The target was a ribbon-helix-helix domain-containing protein from Pseudomonadota.

Target sequence: MTDISSIYHPPVKRSVEIAGHKTSISLEPLFWDWLRKVAEEEGIPINALVARIDVERIGADNPPGLAGAIRQWLAARALGRHGG

Starting nanobody, numbered sequentially along the chain: QVQLQESGGGLVQAGGSLRLSCTTSGLTSSDAYLSWFRQAPGEEREFVGAIDVGTGFTDYADSVKGRFTISRDNAKNTFYLQMNSLKTEDTAVYYCAALVPAPGNPGRRELYWGQGTQVTVSS

This is the structural model for those sequences.
């Protein structure tokens, strides 16, 4: 049994390559783990999933930052609001 | 500067096929993420699929996986959306988009859209 003893943790910064260039993203480990699991379920690398989210967020009327967009995207998918 | 133009939309019967083209100009680098989106009336714009120019990797929404294919013509600054086994729910305006690094600030990305092409799938 893998048990995460706390869902609360400060953000962890990681680099992700989008369109040939690295960008830094600060996400809490819960969201890094969640993002990784979704990428695995969809059969794509994390960078590809992040690039999809990045295009979607930049195209929004009032774009959030990339970390915020990732959290929103994951939550919307889990709630069945994005092809779920 | 960067400009995109879709073509190839039209009316097609369910079960049919259609190929959309997106011609790009002003892309001076292989550092681009090229994508297709669609929007039906009264709905949010939805991701369809994408190709990372540098790696060649393709990504598709679950709703089109196995039916739609993205490809590129290296010589023509054009990428394509091949749509097979079309369904009435594929009816939408289809947009191409390019996500590219900003000149002089590659950590910042810029997004460019085409004007859209209508695809209508009749039963």

Every structure, and every gain, loss or lack of change in binding described here, was computed rather than measured.

Under F57→I/L99→V, predicted affinity for the target went up. In the binder's CDR2, F57 had rested on target I44, P45 and A48, whereas I57 kept only P45. In CDR3, L99 had touched target D54 and V55, and V99 kept only V55. Meanwhile binder F47 reached target V55, and binder R109 gained a hydrogen bond to target T23. The smaller side chains may have let their neighbours settle better, though neither mutation was tested alone. This mutant became the baseline.

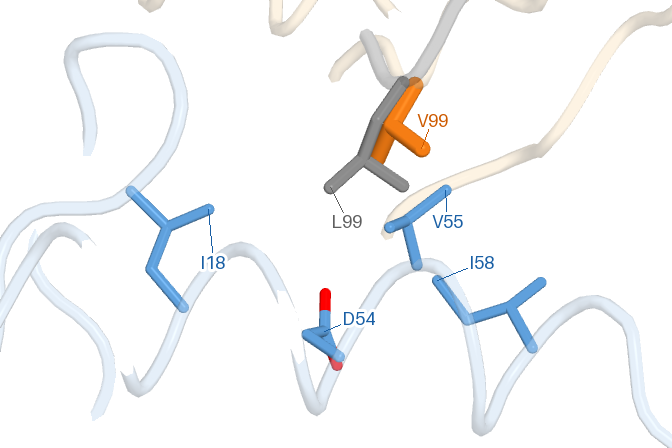
L99→V near target I18, D54, V55 and I58, with the old side chain in gray, the new one in orange and target residues in blue. In every panel, a dashed line is a polar contact in that particular model; the discussion ignores those that don't recur across predictions.

The P106→S/R109→Y mutant was expected to bind far less tightly than the baseline. In CDR3, S106 gave up the proline's contact with target H21. Y109 still lay against target I18 and T23, but the hydrogen bond to T23 disappeared and the arginine's salt bridge with target D54 became a neutral hydrogen bond. Binder F47 also left target V55. Losing the charge pair was a plausible cause, and the baseline stood.

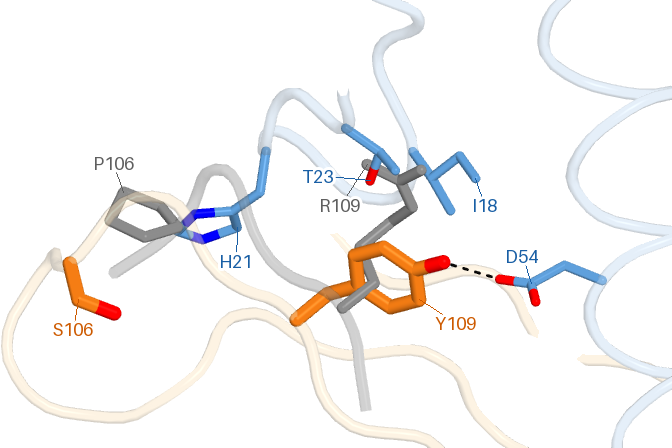
R109→Y and P106→S near target I18, H21, T23 and D54, with the old binder overlaid on the new pose.

The computed effect of A32→V/D59→N on binding was strongly negative. A32 in CDR1 had only grazed target A19, while D59 in CDR2 had formed a salt bridge with target R52. The mutant could not be placed reliably on the target, so its contacts were unknown. Asparagine has aspartate's shape without its charge, which made the salt bridge the likelier loss.

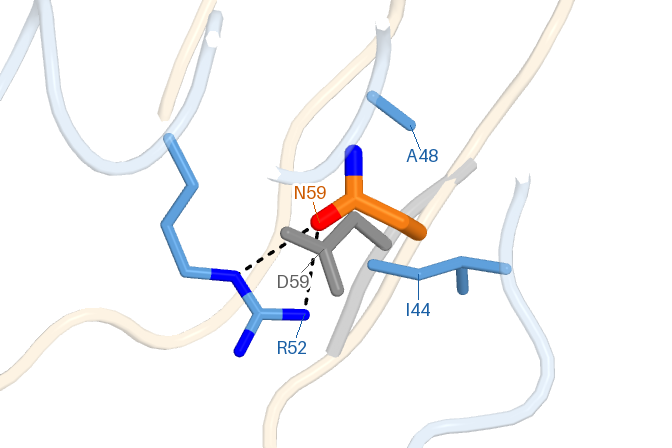
D59→N beside target I44, A48 and R52.

With R109→Y alone, the binder was predicted to bind much less readily. The tyrosine touched and hydrogen-bonded to target D54 but left target I18 and T23, and binder F47 and P106 lost their contacts with target V55 and H21, respectively. This mutation was thus damaging even without P106→S. Arginine probably suited the site because its long chain could lie along I18 and T23 while its charged tip paired with D54, despite the positive target R57 nearby.

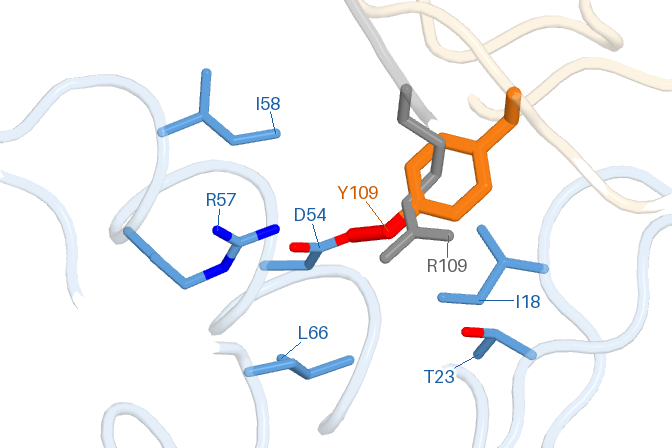
R109→Y among target I18, T23, D54, R57, I58 and L66.

When V99→K was introduced, the modelled verdict was severe impairment. Binder V99 had sat against V55 on a target helix, and no dependable complex emerged with lysine. A long, charged side chain was probably hard to accommodate at this hydrophobic contact, even with the acidic target D54 close by.

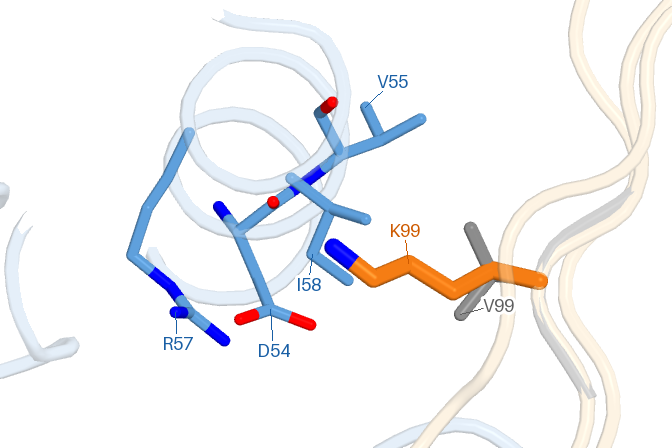
V99→K near target D54, V55, R57 and I58, with the mutant overlaid on the earlier design's pose.

Under Y33→K, computed affinity fell sharply. This CDR1 tyrosine had covered target A51 and V55 and hydrogen-bonded to the backbone of target R52. The mutant's position on the target was uncertain. Lysine offered no flat ring for that nonpolar surface and would have brought a positive charge near R52, either of which could explain the drop.

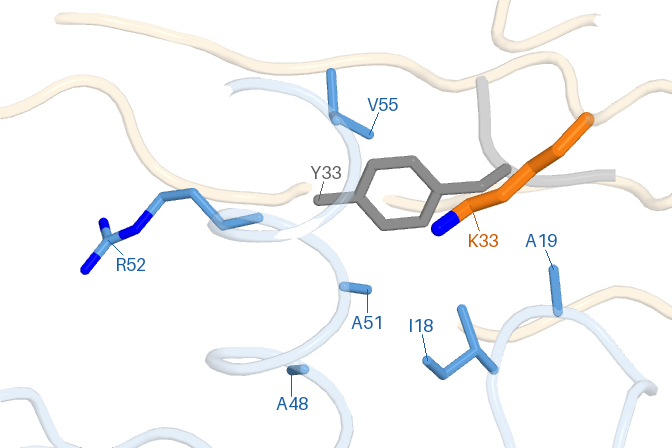
Y33→K among target I18, A19, A48, A51, R52 and V55.

The D59→V mutant was predicted to bind far more weakly than the baseline, and it gave no trustworthy binding mode. Valine removed the charge that had paired with target R52, as asparagine had in the earlier double mutant. That salt bridge apparently outweighed any repulsion between binder D59 and the nearby target E42.

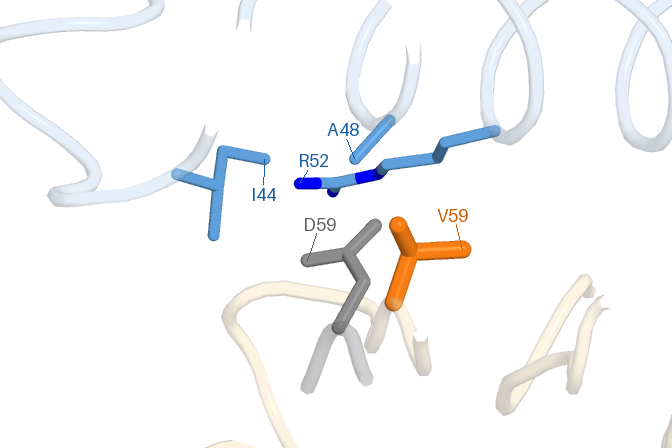
D59→V beside target I44, A48 and R52.

The predicted effect of I57→W/V99→F/P106→T was strongly negative. The original residues had touched target P45, V55 and H21, respectively, and the mutant's contacts could not be established. Large aromatic rings at binder positions 57 and 99 may have crowded the interface, but the damage could not be assigned to any one mutation.

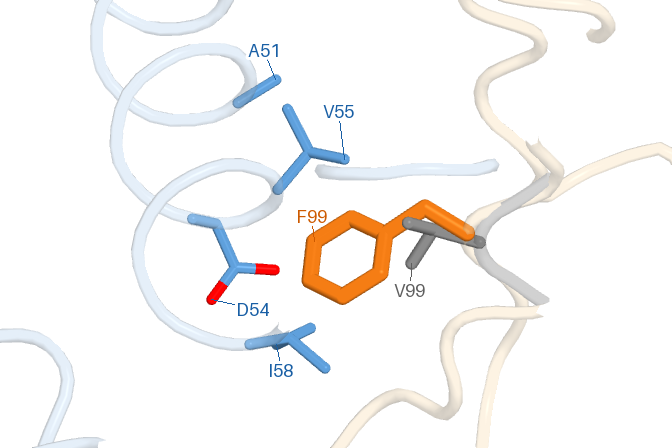
V99→F near target A51, D54, V55 and I58, with the mutant overlaid on the earlier design's pose.

Carrying Y33→V/L111→W, the binder was expected to engage the target much less readily, and modelling produced no convincing complex. Valine lacked the reach and the hydroxyl that binder Y33 had used at target A51, R52 and V55. In CDR3, tryptophan added bulk where L111 had met target I58. Either change could have been responsible.

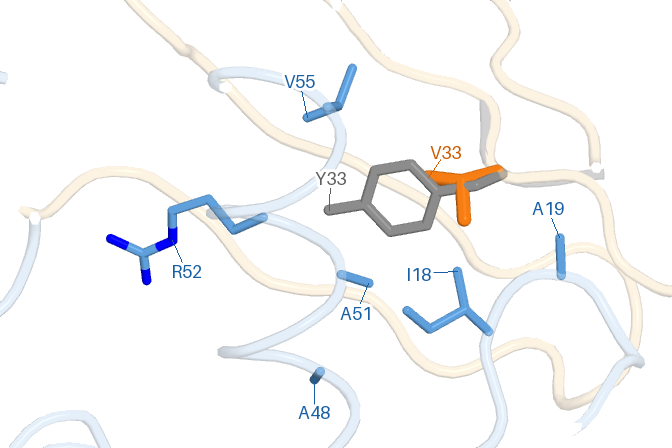
Y33→V near target A51, R52 and V55, with the mutant overlaid on the earlier design's pose.

When D52→P/V99→I/R109→T was introduced, the computed result was a large impairment, with no reliable placement on the target. Proline could not reproduce the hydrogen bond from binder D52 in CDR2 to the backbone of target A19, and threonine could not form a salt bridge with target D54. These losses seemed more serious than the extra carbon at binder position 99, although the mutations were not separated.

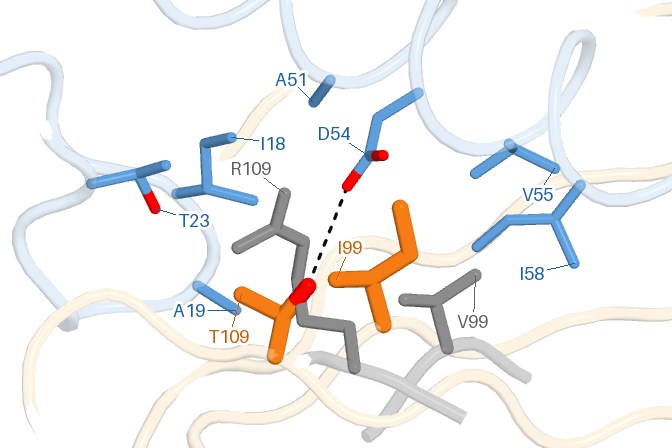
R109→T and V99→I near target I18, T23, D54, V55 and I58.

Under G54→S, modelled affinity rose. The CDR2 glycine had made no lasting contact, whereas serine hydrogen-bonded to the backbone of target G20, next to the bond between binder D52 and target A19. Binder D59 also came to rest against target I44. A small hydroxyl side chain seemed well matched to the exposed backbone of this target loop, and the mutation joined the baseline.

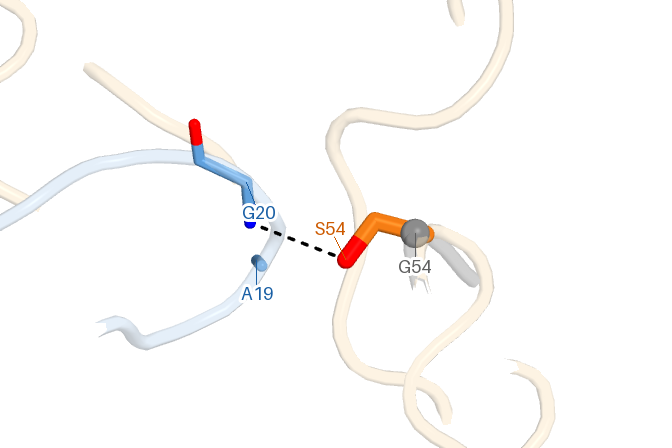
G54→S beside target A19 and G20.

The A102→V mutant was expected to bind about as well as the baseline. Neither alanine nor valine at this CDR3 position held a contact with the target, which probably explained the tolerance. The neighbouring binder P101 picked up target A19 without a clear benefit, and the mutant was not adopted.

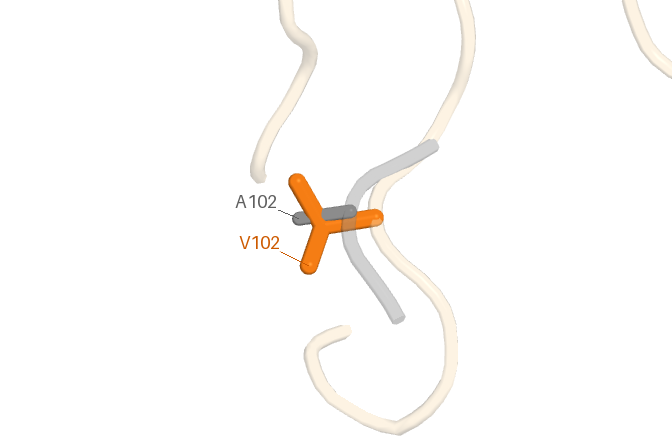
A102→V, with no target residue close enough to be drawn.

The computed effect of A32→V/A102→V/G107→D was positive. Binder V32 only brushed target A19, as alanine had, and V102 stayed clear of the target, while binder P101 again reached A19. In CDR3, G107 had skimmed target T23, and D107 lightly touched both T23 and target K22. Attraction to that lysine may have helped, but no salt bridge appeared and these faint contacts did not settle the cause. All three mutations entered the baseline. The tolerance of V32 here also pointed to D59→N as the problem in their earlier pairing.

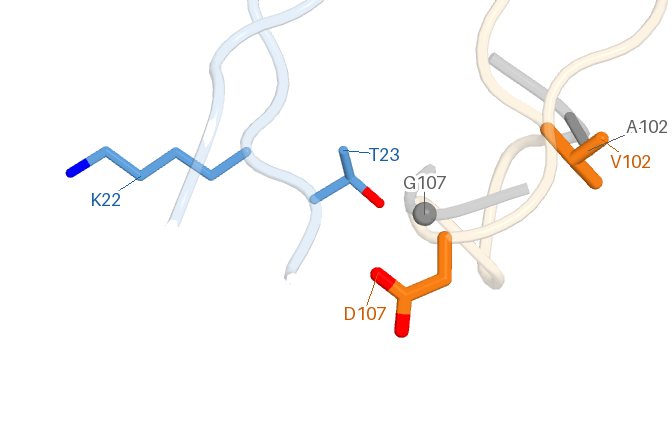
G107→D and A102→V, with target K22 and T23.

With D52→E/T58→D/P101→N, the binder was predicted to bind much as before. Binder E52 kept the hydrogen bond to the backbone of target A19, lay against that residue and also bonded to the backbone of target G20, while binder S54 lost its own bond there. Binder position 58 only grazed target I44 either way. In CDR3, N101 still touched target H21 but exchanged the proline's packing on A19 for hydrogen bonds to the backbone of target I18 and A19. Binder D31 gained target G20, and binder L111 gained target V55. The gains and losses apparently cancelled, and the baseline was retained.

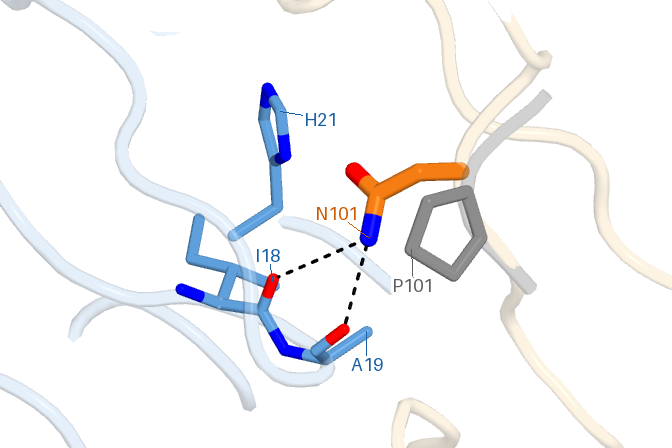
P101→N beside target I18, A19 and H21.

When D31→P/V32→A/R109→F was introduced, the prediction was severe impairment, and the complex was too uncertain to read. Binder D31 in CDR1 had touched and hydrogen-bonded to target H21, a bond that proline's side chain could not make. V32→A merely restored the starting residue. Phenylalanine removed the salt bridge to target D54, so the result fitted the other replacements of binder R109 without isolating a cause.

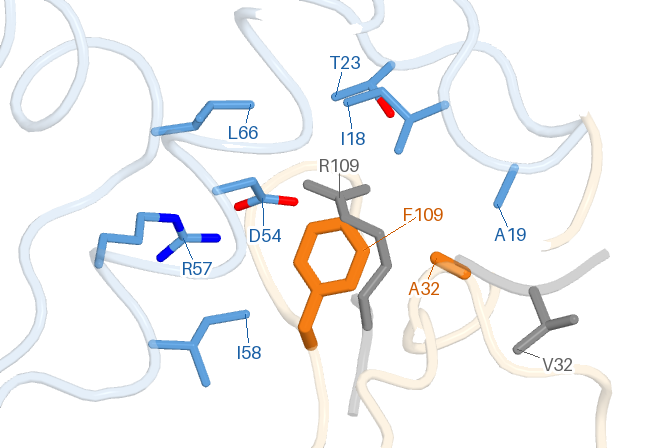
R109→F and V32→A near target I18, A19, T23, D54 and R57.

Under Y33→R/P106→F, predicted affinity dropped steeply. Binder R33 touched target A51 and bonded to its backbone, but gave up the tyrosine's hold on target V55 and R52. F106 reached target H21, which the proline no longer contacted steadily. Binder R109 and L111 gained packing on target D54 and V55, respectively, while binder S54 lost its bond to target G20. As with lysine, a positive charge in place of the ring at position 33 was the likelier liability.

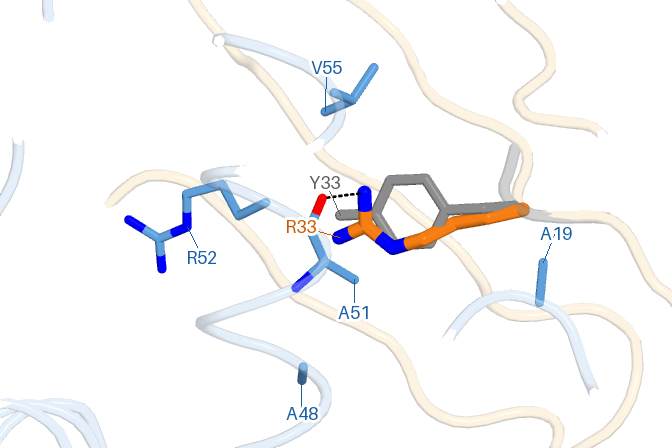
Y33→R among target A19, A48, A51, R52 and V55.

The Y33→I/V99→L/P106→H mutant was expected to bind less tightly than the baseline. Binder I33 rested on target I18 and A19 instead of A51, R52 and V55. The restored L99 touched target D54 and V55, and H106 met target H21. Binder R109 regained its hydrogen bond to target T23, and binder L111 reached V55. These additions apparently did not make up for the tyrosine, though the return to leucine may also have contributed.

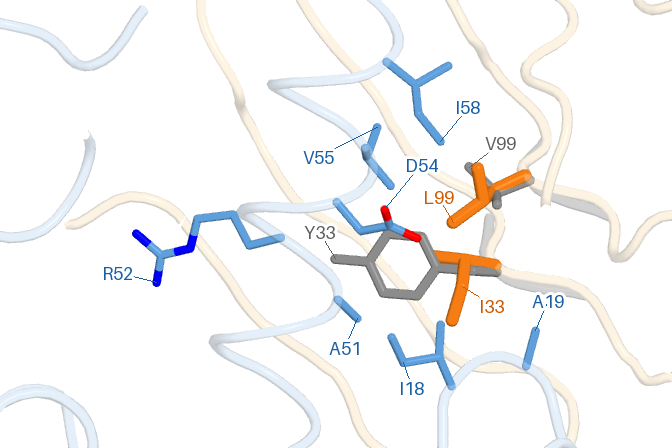
Y33→I and V99→L near target I18, A19, A51, R52, D54 and V55.

The best design overall carried A32→V/G54→S/F57→I/L99→V/A102→V/G107→D. It was predicted to bind far better than the starting nanobody, with a confidently modelled interface.

Final sequence: QVQLQESGGGLVQAGGSLRLSCTTSGLTSSDVYLSWFRQAPGEEREFVGAIDVSTGITDYADSVKGRFTISRDNAKNTFYLQMNSLKTEDTAVYYCAAVVPVPGNPDRRELYWGQGTQVTVSS

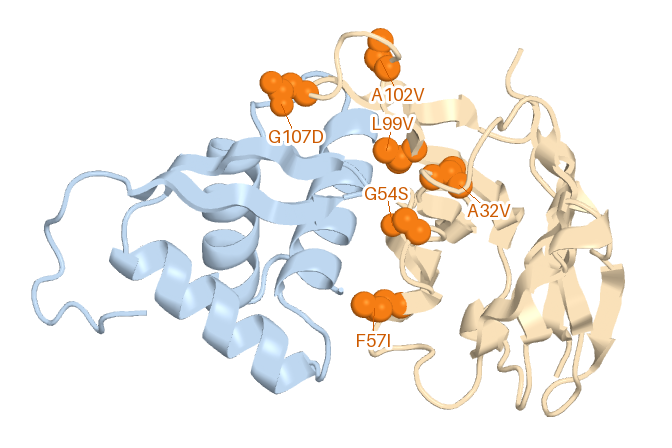
The final complex, with the target in pale blue, the binder in pale orange and the side chains that differ from the start as orange spheres.

The predictions favored a binder that covered the target's helical patch at A51, V55 and I58 and paired with the charges beside it. The clearest preferences were for binder Y33 over A51 and V55 with a bond to the R52 backbone, an acidic binder D59 opposite target R52, and binder R109 opposite target D54. Compact hydrophobic residues, binder V99 on target V55 and binder I57 on target P45, were favored as a pair, while framework F37 and F47 and CDR3 L111 completed the packing. Along target A19, G20 and H21, the models favored hydrogen-bonding side chains such as binder D31, D52 and S54, with some room for exchange. They disfavored removing either salt bridge, replacing Y33 or putting lysine at binder position 99. Bulky aromatics at binder positions 57, 99 and 111 also fared poorly, although they were tested only alongside other mutations.